# An Antibody on FlbT: Reading an Interface Swap by Swap

## The starting pose

Our target was FlbT from Hyphomicrobiales, a repressor of flagellar biosynthesis, and our binder was an antibody Fv. Every structure and every outcome in this talk was computed from modelled complexes; nothing was measured. Binder residues carry the prefix H: or L: for heavy or light chain, target residues carry none, and numbering runs sequentially along each chain.

The target sequence: MNISLRRGEKLYLNGAVLRVDRKVCIELLNDVTFLLENHVMQAQDATTPLRQLYFVIQLMLMSPNDAASSMEMCRSMLVSLNEAFTDPRVIKGLALVTKHIDDKRMFDALKAVRTLYSYEQEIMNPSPAQNNGRAA

The starting antibody, and our initial reference: VH: EVQLQQSGPELVKPGASVKISCKASGYAFRLYNINWVKQSHGKNLEWIGLINPAKGRTRYNQKFKGKATLTVDKSSRTAYMELLSLTSEDSAVYYCARTDLFRTYLDVWGAGTTVTVSS VL: DIQMTQTTSSLSASLGDRVTISCRASQDISNKLHWYQQKPDGTVNLLIFYTSSLQSGVPSRFSGSGSGTDYSLTISNLEQEDIATYFCQQGSSYPWTFGGGTKLEIK

Computed backbone of the complex, before any changes:
Amino acid sequence: MNISLRRGEKLYLNGAVLRVDRKVCIELLNDVTFLLENHVMQAQDATTPLRQLYFVIQLMLMSPNDAASSMEMCRSMLVSLNEAFTDPRVIKGLALVTKHIDDKRMFDALKAVRTLYSYEQEIMNPSPAQNNGRAA
Amino acid sequence: EVQLQQSGPELVKPGASVKISCKASGYAFRLYNINWVKQSHGKNLEWIGLINPAKGRTRYNQKFKGKATLTVDKSSRTAYMELLSLTSEDSAVYYCARTDLFRTYLDVWGAGTTVTVSS
Amino acid sequence: DIQMTQTTSSLSASLGDRVTISCRASQDISNKLHWYQQKPDGTVNLLIFYTSSLQSGVPSRFSGSGSGTDYSLTISNLEQEDIATYFCQQGSSYPWTFGGGTKLEIK
Repeated sequence: MNISLRRGEKLYLNGAVLRVDRKVCIELLNDVTFLLENHVMQAQDATTPLRQLYFVIQLMLMSPNDAASSMEMCRSMLVSLNEAFTDPRVIKGLALVTKHIDDKRMFDALKAVRTLYSYEQEIMNPSPAQNNGRAA
Repeated sequence: EVQLQQSGPELVKPGASVKISCKASGYAFRLYNINWVKQSHGKNLEWIGLINPAKGRTRYNQKFKGKATLTVDKSSRTAYMELLSLTSEDSAVYYCARTDLFRTYLDVWGAGTTVTVSS
Repeated sequence: DIQMTQTTSSLSASLGDRVTISCRASQDISNKLHWYQQKPDGTVNLLIFYTSSLQSGVPSRFSGSGSGTDYSLTISNLEQEDIATYFCQQGSSYPWTFGGGTKLEIK
């Protein structure tokens, strides 16, 4: 797998943090857990239910020693989210996230969560015409 | 605007029960838990419990099990707390407050409902 | 249950002062410490969540700090509207518990 990094960009790889001093392409010769800097969620930015889910999944990538406890938390959160949201687009997306978690494809799970942010935002900040008691 | 509107003051006799309400508006009701907090003597705050409006799942402070019962009506976006077998020790201001599903702080509070138990 | 202690029940200060309100937990609460302001009319507002995060709309003169068992709320440049009772709350374990409150008065 090839990863392109810009000057000063960070890569999180099995608990290591790397920063490059110029534009580089790195080839990963085997399967490893990694996260690009521009996809790292900071704790203070995890302000919505789906961003909080993202943050917990991210911990499994960045802190392998905490992966078991993070997995347990992630599954509990997915149960609660599937109960709380009623929007078909979000429910379908959460099913895809669950599939990726079951397949141990945490990077794909993070990508799937990001695709749901716009739907979450719409649900949490509805237009006046939709503000008649619409559930999540 | 996010609001939690609580029902008005209650004057009740010892041994009776009372049911107070908390109507939510301006936000996605299913995405937040409703909590109840007792304030005794205008000072001490005690967390009573919470209810999740999606499935009506509850969590109680053990101190209030058997005293308080939490329910919701999703169609009216209203949470309820019923207090049973009232005594003078139940005289207090009762707040409802919401919390995000996965957070542990109460970001919006109702104005409070005063319950007075007198003979 | 985790006990939350605010040893100062009442505090007097002058306008423009910096005041610090302390809160101690009976065990480590892993920064799950929140601060509330209760105005004299009974209105309760969240100020600080998770130790140091400022709630939207709260003036930047409010700040929080701490770790483990020891936490504090700091109000810089005290204003008349800051007359209130301040409560800490732990969210680390159920039941959630509150400190006894610190009443702030302007002399």

In the model, the heavy chain did most of the work. From CDR-H1, the side chain of H:R30 hydrogen-bonded to the target's backbone at E83 and A84, while H:L31 lay against A84, F85, M124 and A136. From CDR-H2, H:R57 formed a salt bridge with E83, with H:A54 and H:K55 packed beside it. From CDR-H3, H:F102 sat among P49, Q52, M77, S80 and L81, H:D100 touched P49, and the side chain of H:R103 hydrogen-bonded to the backbone of A46 and rested on Q52.

So we had a greasy patch, an acidic residue and some exposed backbone. As each mutant comes up, try to guess its fate.

## The H3 loop and the neighbouring H1 contacts

The opening mutant was H:L31T + H:D100V + H:F102D. It ranked far lower than the reference, which stayed as it was. The old H:L31 and H:F102 had covered much of the target's hydrophobic patch, and H:D100 had touched P49. The model could not place the new side chains reliably. A likely reason is that aspartate put a charge where an aromatic ring had been buried, but with three swaps together the blame can't be divided.

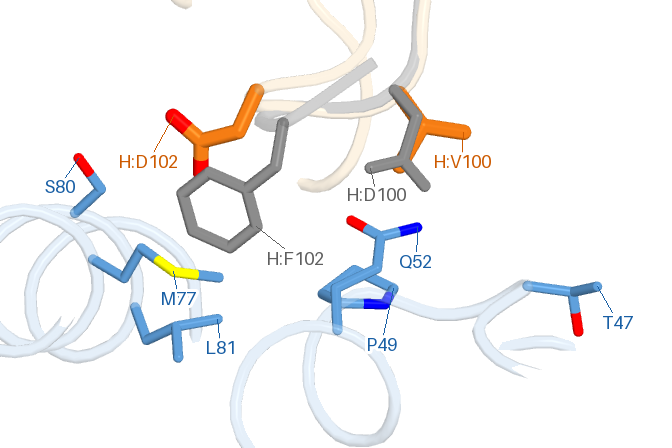
H:F102D and H:D100V laid onto the earlier design's pose, with old side chains gray, new ones orange and target residues blue, including P49, Q52, M77 and L81. Only one of the repeated predictions is pictured each time, with dashes for its possible hydrogen bonds; the text goes by what most predictions agree on, which may be fewer bonds.

Next came H:R103L, alone. It was predicted to bind about as well as the reference, so it was not carried forward. Arginine's hydrogen bond to the backbone of A46 disappeared; leucine kept the contact with Q52 and added T47, which L:F49 also came to touch. Perhaps the new nonpolar contacts made up for the lost polar one.

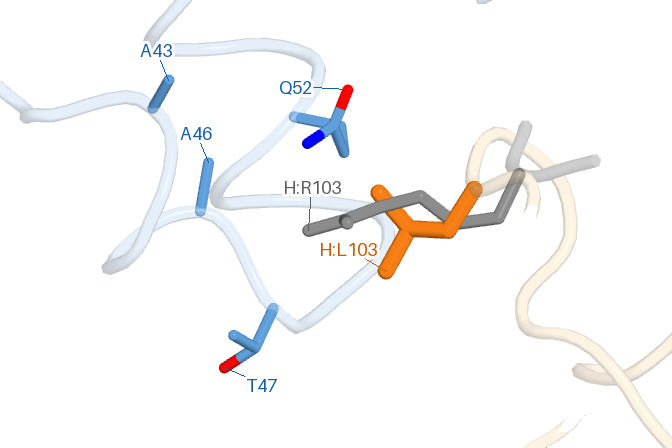
H:R103L, shown with the target's A43, A46, T47 and Q52.

The third mutant was H:G26T + H:L101Y + H:F102Y. It was computed to be far less favorable, and the reference held. H:G26 and H:L101 had made only slight contact, near N131 and near S80 and A84, whereas H:F102 was central to the patch. No trustworthy placement came back for any of the three. Tyrosine is phenylalanine plus a hydroxyl, and that polar group may have suited the nonpolar pocket poorly, though the other two swaps could equally have done the damage.

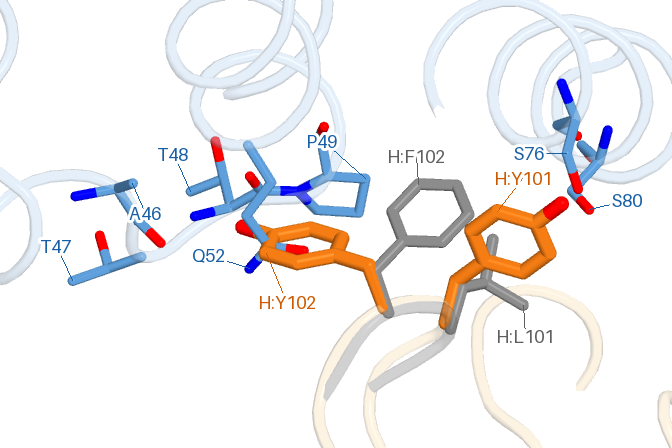
H:F102Y and H:L101Y laid onto the earlier design's pose, with target residues including P49, Q52, S76 and S80.

Then we moved to the edge of H1 with H:R30L. This single swap was expected to make a much weaker binder, and was set aside. H:R30 had hydrogen-bonded to the backbone of E83 and A84 and packed on T86 and A135. Leucine can't form side-chain hydrogen bonds, which probably explains much of the loss; its own position could not be modelled with confidence.

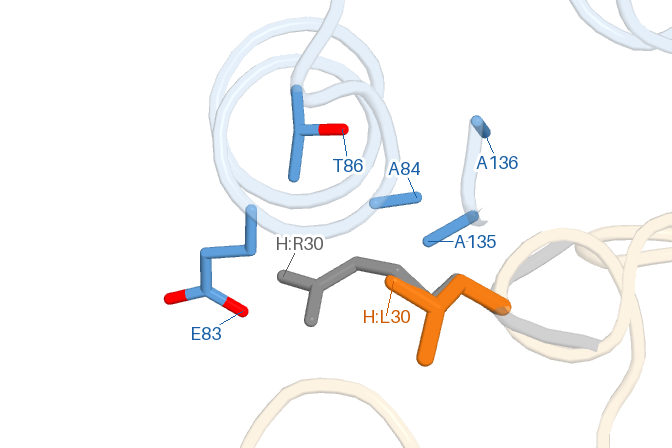
H:R30L laid onto the earlier design's pose, with the target's E83, A84, T86, A135 and A136.

## H2 opposite E83, and the H3 loop again

Now a mutant spanning two loops: H:K55R + H:T99S + H:D100P. It scored above the reference, and all three swaps were carried forward. At position 55, one positive side chain replaced another and still packed on E83. H:T99 had no steady contact with the target, and neither did the serine that followed it. H:P100 gave up the touch on P49, which the neighbouring H:L101 took over. The contacts changed so little that they don't really explain the gain, and at this stage no single swap could claim it.

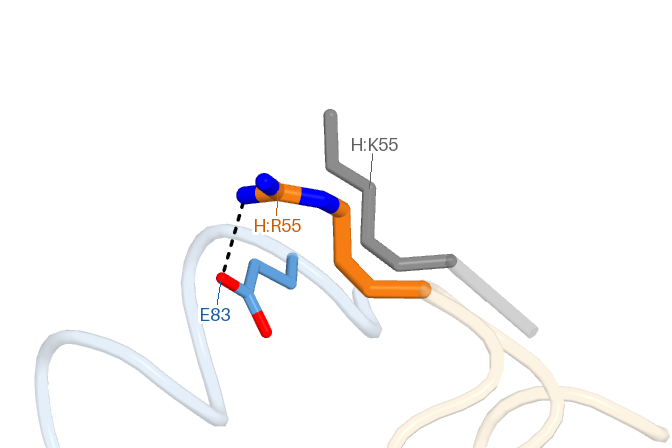
H:K55R, shown with the target's E83.

On this new reference we tried H:R103F. It came out level, and the arginine stayed. The hydrogen bond to A46's backbone was lost again, while the phenylalanine packed on T47, T48 and Q52. As with leucine earlier, a nonpolar side chain seemed able to stand in for arginine here.

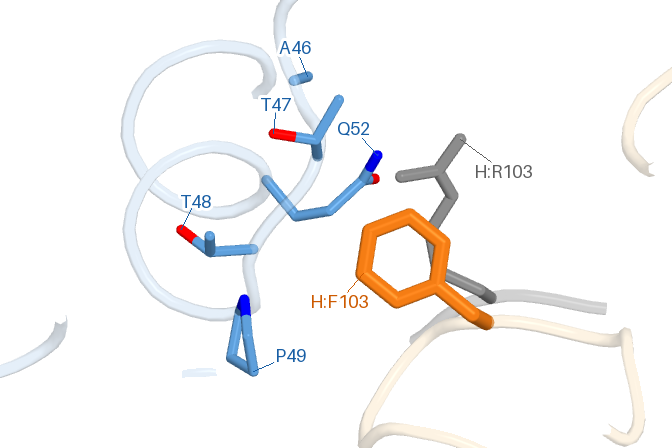
H:R103F, shown with the target's A46, T47, T48, P49 and Q52.

## H1 position 31, with H2 and H3 in view

The next swap was H:L31M, and its predicted binding was essentially unchanged, so leucine remained. Methionine held on to A84, F85 and M124 and reached P49, while contact with A136 went, as did H:L101's contact with P49. Both side chains are long, flexible and nonpolar, which fits the even result.

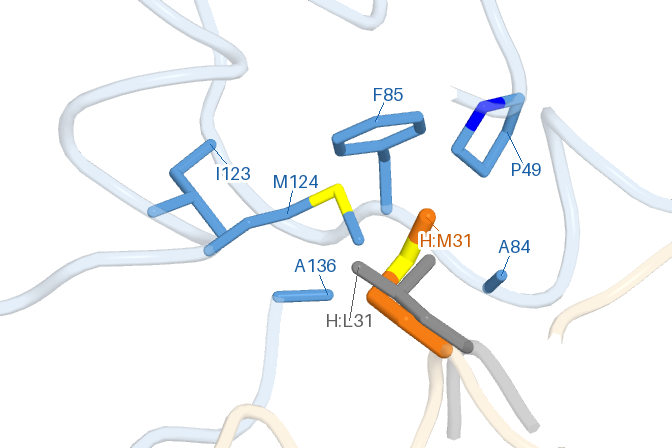
H:L31M, shown with target residues including P49, A84, F85, M124 and A136.

Next, H:R57S + H:L101W + H:R103V. This mutant was predicted to weaken binding severely, and none of it was kept. The reference had a salt bridge from H:R57 to E83, H:L101 on P49, and H:R103 bonded to the backbone of A46. Serine is uncharged and can't make that salt bridge, a plausible cost; but tryptophan is also much bulkier than leucine, and the trio was never separated. None of the new side chains had a dependable position.

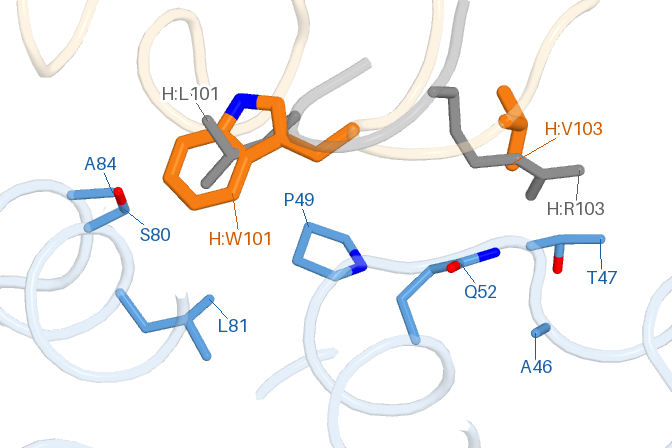
H:L101W and H:R103V, with target residues including A46, P49, Q52 and S80.

Back in H2, H:R55N was the swap. It ranked alongside the reference, and arginine stayed. Asparagine still packed on E83 and added a hydrogen bond to it, while H:L101 lost its contact with P49. A polar side chain seemed to be enough at this spot, even without the positive charge.

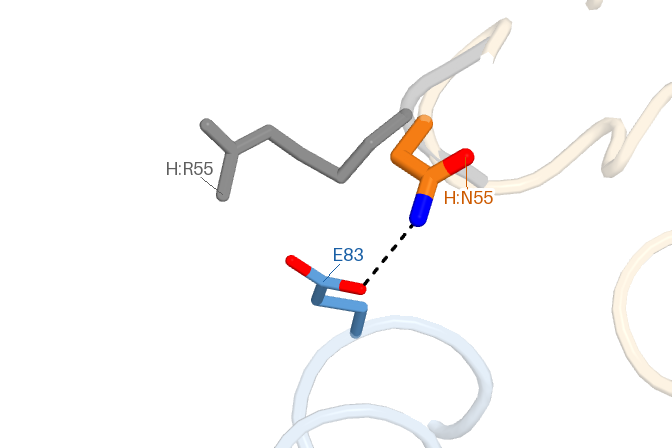
H:R55N, shown with the target's E83.

We returned to H1 for H:L31A. It was expected to be a far weaker binder, and the reference didn't move. Leucine had packed on A84, F85, M124 and A136. Alanine is also nonpolar, but much smaller, so lost bulk is the likely culprit. The model settled on no clear placement for it.

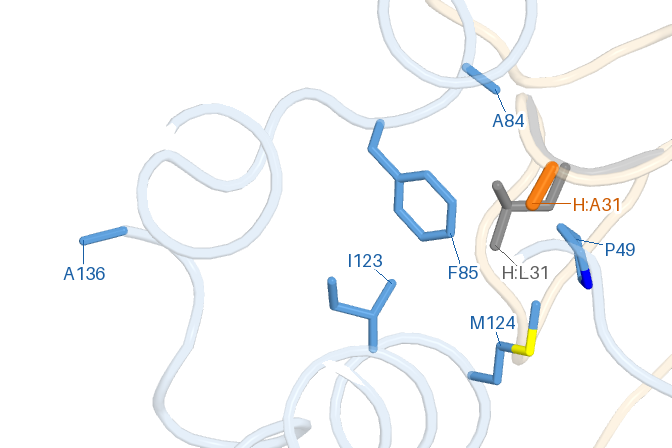
H:L31A, shown with target residues including A84, F85, M124 and A136.

Then came H:R55K, which put the original lysine back. Binding was computed to be about equal, and arginine was retained. Lysine packed on E83 just as arginine had. This tells us something about the earlier triple mutant: H:K55R probably added little by itself, so its gain more likely came from H:T99S, H:D100P or the combination.

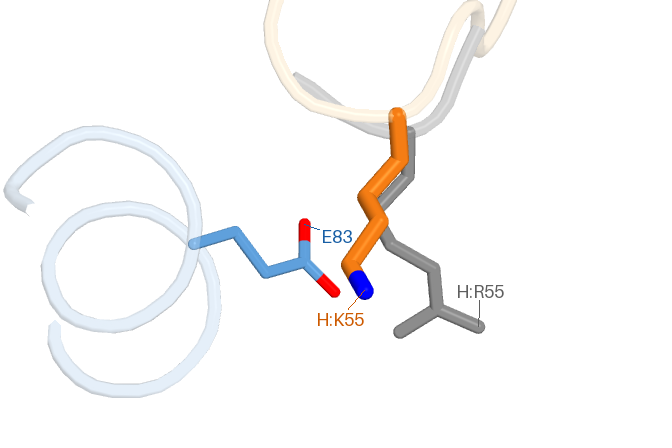
H:R55K, shown with the target's E83.

Another triple followed: H:L31R + H:L101I + H:R103P. It fell far below the reference and was dropped. Leucine 31 had been lying on nonpolar target residues, H:L101 on P49, and H:R103 had bonded to the backbone of A46. A positive charge at position 31 looks ill-suited to those surroundings, but this mutant alone couldn't show which swap mattered, and the modelled pose was unreliable.

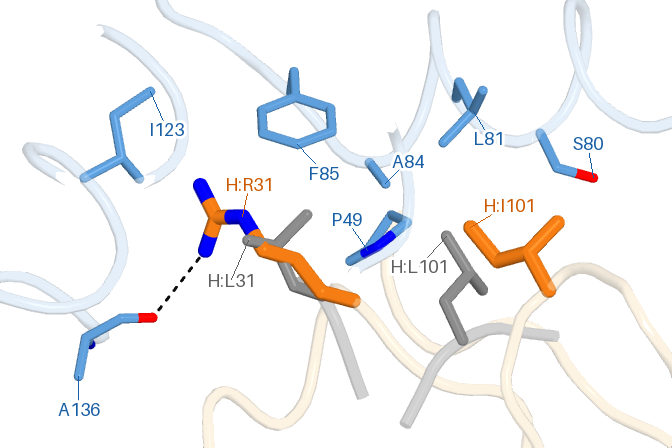
H:L31R and H:L101I, with target residues including P49, S80, A84 and F85.

## H1 position 30, then the far side of H3

At the H1 edge we tried H:R30Y. It was predicted to weaken binding, though less drastically than leucine had, and arginine stayed. The side-chain hydrogen bonds to the backbone of E83 and A84 were gone. Tyrosine packed on A84, A135 and A136, and new backbone hydrogen bonds joined both it and H:F29 to A135. H:R77 also bonded to the backbone of R134. Those additions evidently didn't make up for losing arginine.

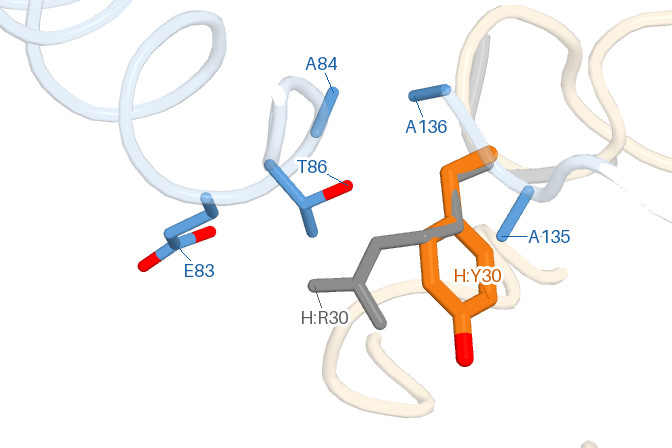
H:R30Y, shown with the target's E83, A84, T86, A135 and A136.

H:R103L now returned, this time on the improved reference. It was predicted to strengthen binding, and leucine was carried forward. Leucine packed on T47, T48 and Q52, replacing arginine's bond to A46. Around it, H:L101 reached S80, L:F49 touched T47, and H:Y105's side chain hydrogen-bonded to the backbone of T47. The same swap had been neutral on the starting antibody, so its value seemed to depend on the surrounding sequence. A fuller set of contacts may be the reason.

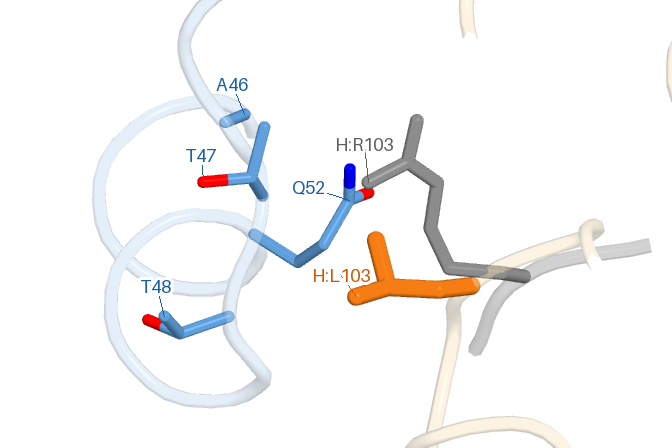
H:R103L, shown with the target's A46, T47, T48 and Q52.

H:L31R came next, now on its own. It ranked far lower, and leucine stayed. It had been packing on A84, F85 and M124; an arginine there would place a charge against mostly nonpolar neighbours, a reasonable explanation for the drop. The model offered no reliable pose.

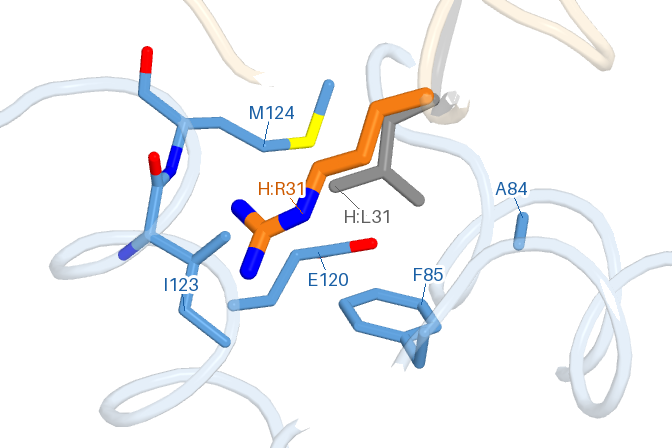
H:L31R laid onto the earlier design's pose, with the target's A84, F85, E120, I123 and M124.

We then tested that new tyrosine contact with H:Y105I. The predicted outcome was a tie, so tyrosine was kept. Isoleucine lost the hydrogen bond to T47's backbone and had no steady target contact, while L:Y50 picked up A43. That bond, then, was probably not what had lifted H:R103L.

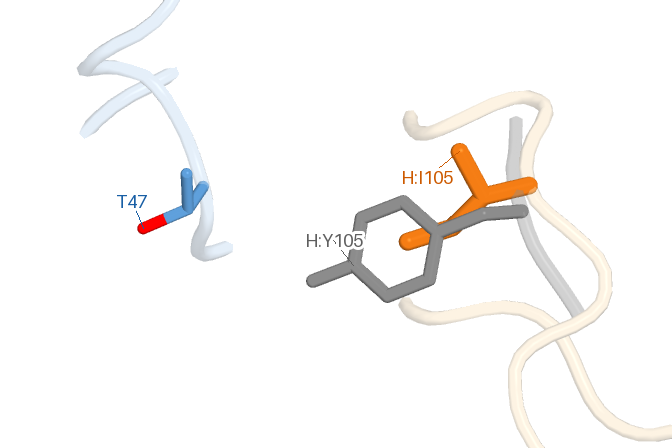
H:Y105I, shown with the target's T47.

The last mutant was H:Y32D + H:L101W + H:F102I. It was computed to be far less favorable, and the reference stood. H:Y32 had packed on M124, H:L101 on P49 and S80, and H:F102 across the greasy patch. Aspartate brought a charge, tryptophan bulk, and isoleucine lacked the aromatic ring. Any of these could have hurt, and no confident placement helped us choose.

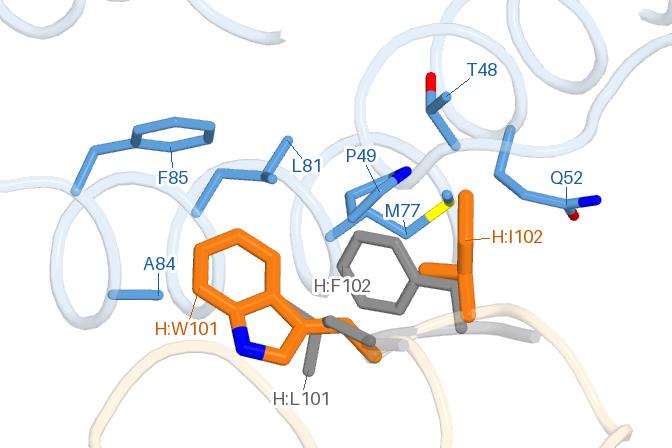
H:F102I and H:L101W laid onto the earlier design's pose, with target residues including P49, Q52, M77, L81 and F85.

## The whole interface, and what it asks for

The overall best design was therefore the start plus H:K55R, H:T99S, H:D100P and H:R103L, predicted to bind far better than the starting antibody: VH: EVQLQQSGPELVKPGASVKISCKASGYAFRLYNINWVKQSHGKNLEWIGLINPARGRTRYNQKFKGKATLTVDKSSRTAYMELLSLTSEDSAVYYCARSPLFLTYLDVWGAGTTVTVSS VL: DIQMTQTTSSLSASLGDRVTISCRASQDISNKLHWYQQKPDGTVNLLIFYTSSLQSGVPSRFSGSGSGTDYSLTISNLEQEDIATYFCQQGSSYPWTFGGGTKLEIK

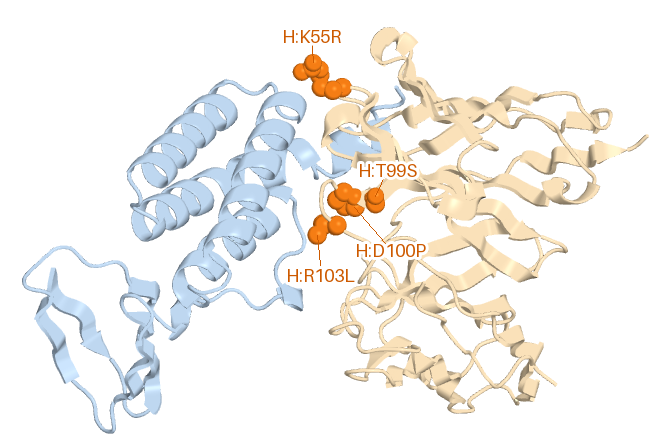
The whole final complex, with the target pale blue, the binder pale orange and the side chains that differ from the start as orange spheres.

What do the predictions favor on this target?

At H:31, a long, nonpolar side chain facing A84, F85 and M124. Leucine and methionine were equals; alanine and arginine, each tested alone, were poor. Avoid small or charged residues there.

At H:30, arginine, whose side chain hydrogen-bonds to exposed target backbone. Leucine was much worse and tyrosine worse.

At H:103, a nonpolar side chain against T47, T48 and Q52. Leucine helped on the improved background, while phenylalanine matched arginine on the reference it was tried in.

At H:55, facing E83, there is freedom: lysine, arginine and asparagine ranked alike. H:105 also tolerated change.

Some lessons stay provisional. H:F102 fills the patch formed by P49, Q52, M77, S80 and L81, and keeping it looks prudent, since every mutant that replaced it fell sharply. Yet each carried other swaps too. The same caution covers H:L101, H:Y32 and the salt bridge from H:R57 to E83. H:T99S and H:D100P arrived together in a favorable mutant, and their separate shares remain unknown.

In short, the predictions favor greasy bulk over the hydrophobic patch, arginine at the exposed backbone, and no stray charges in between.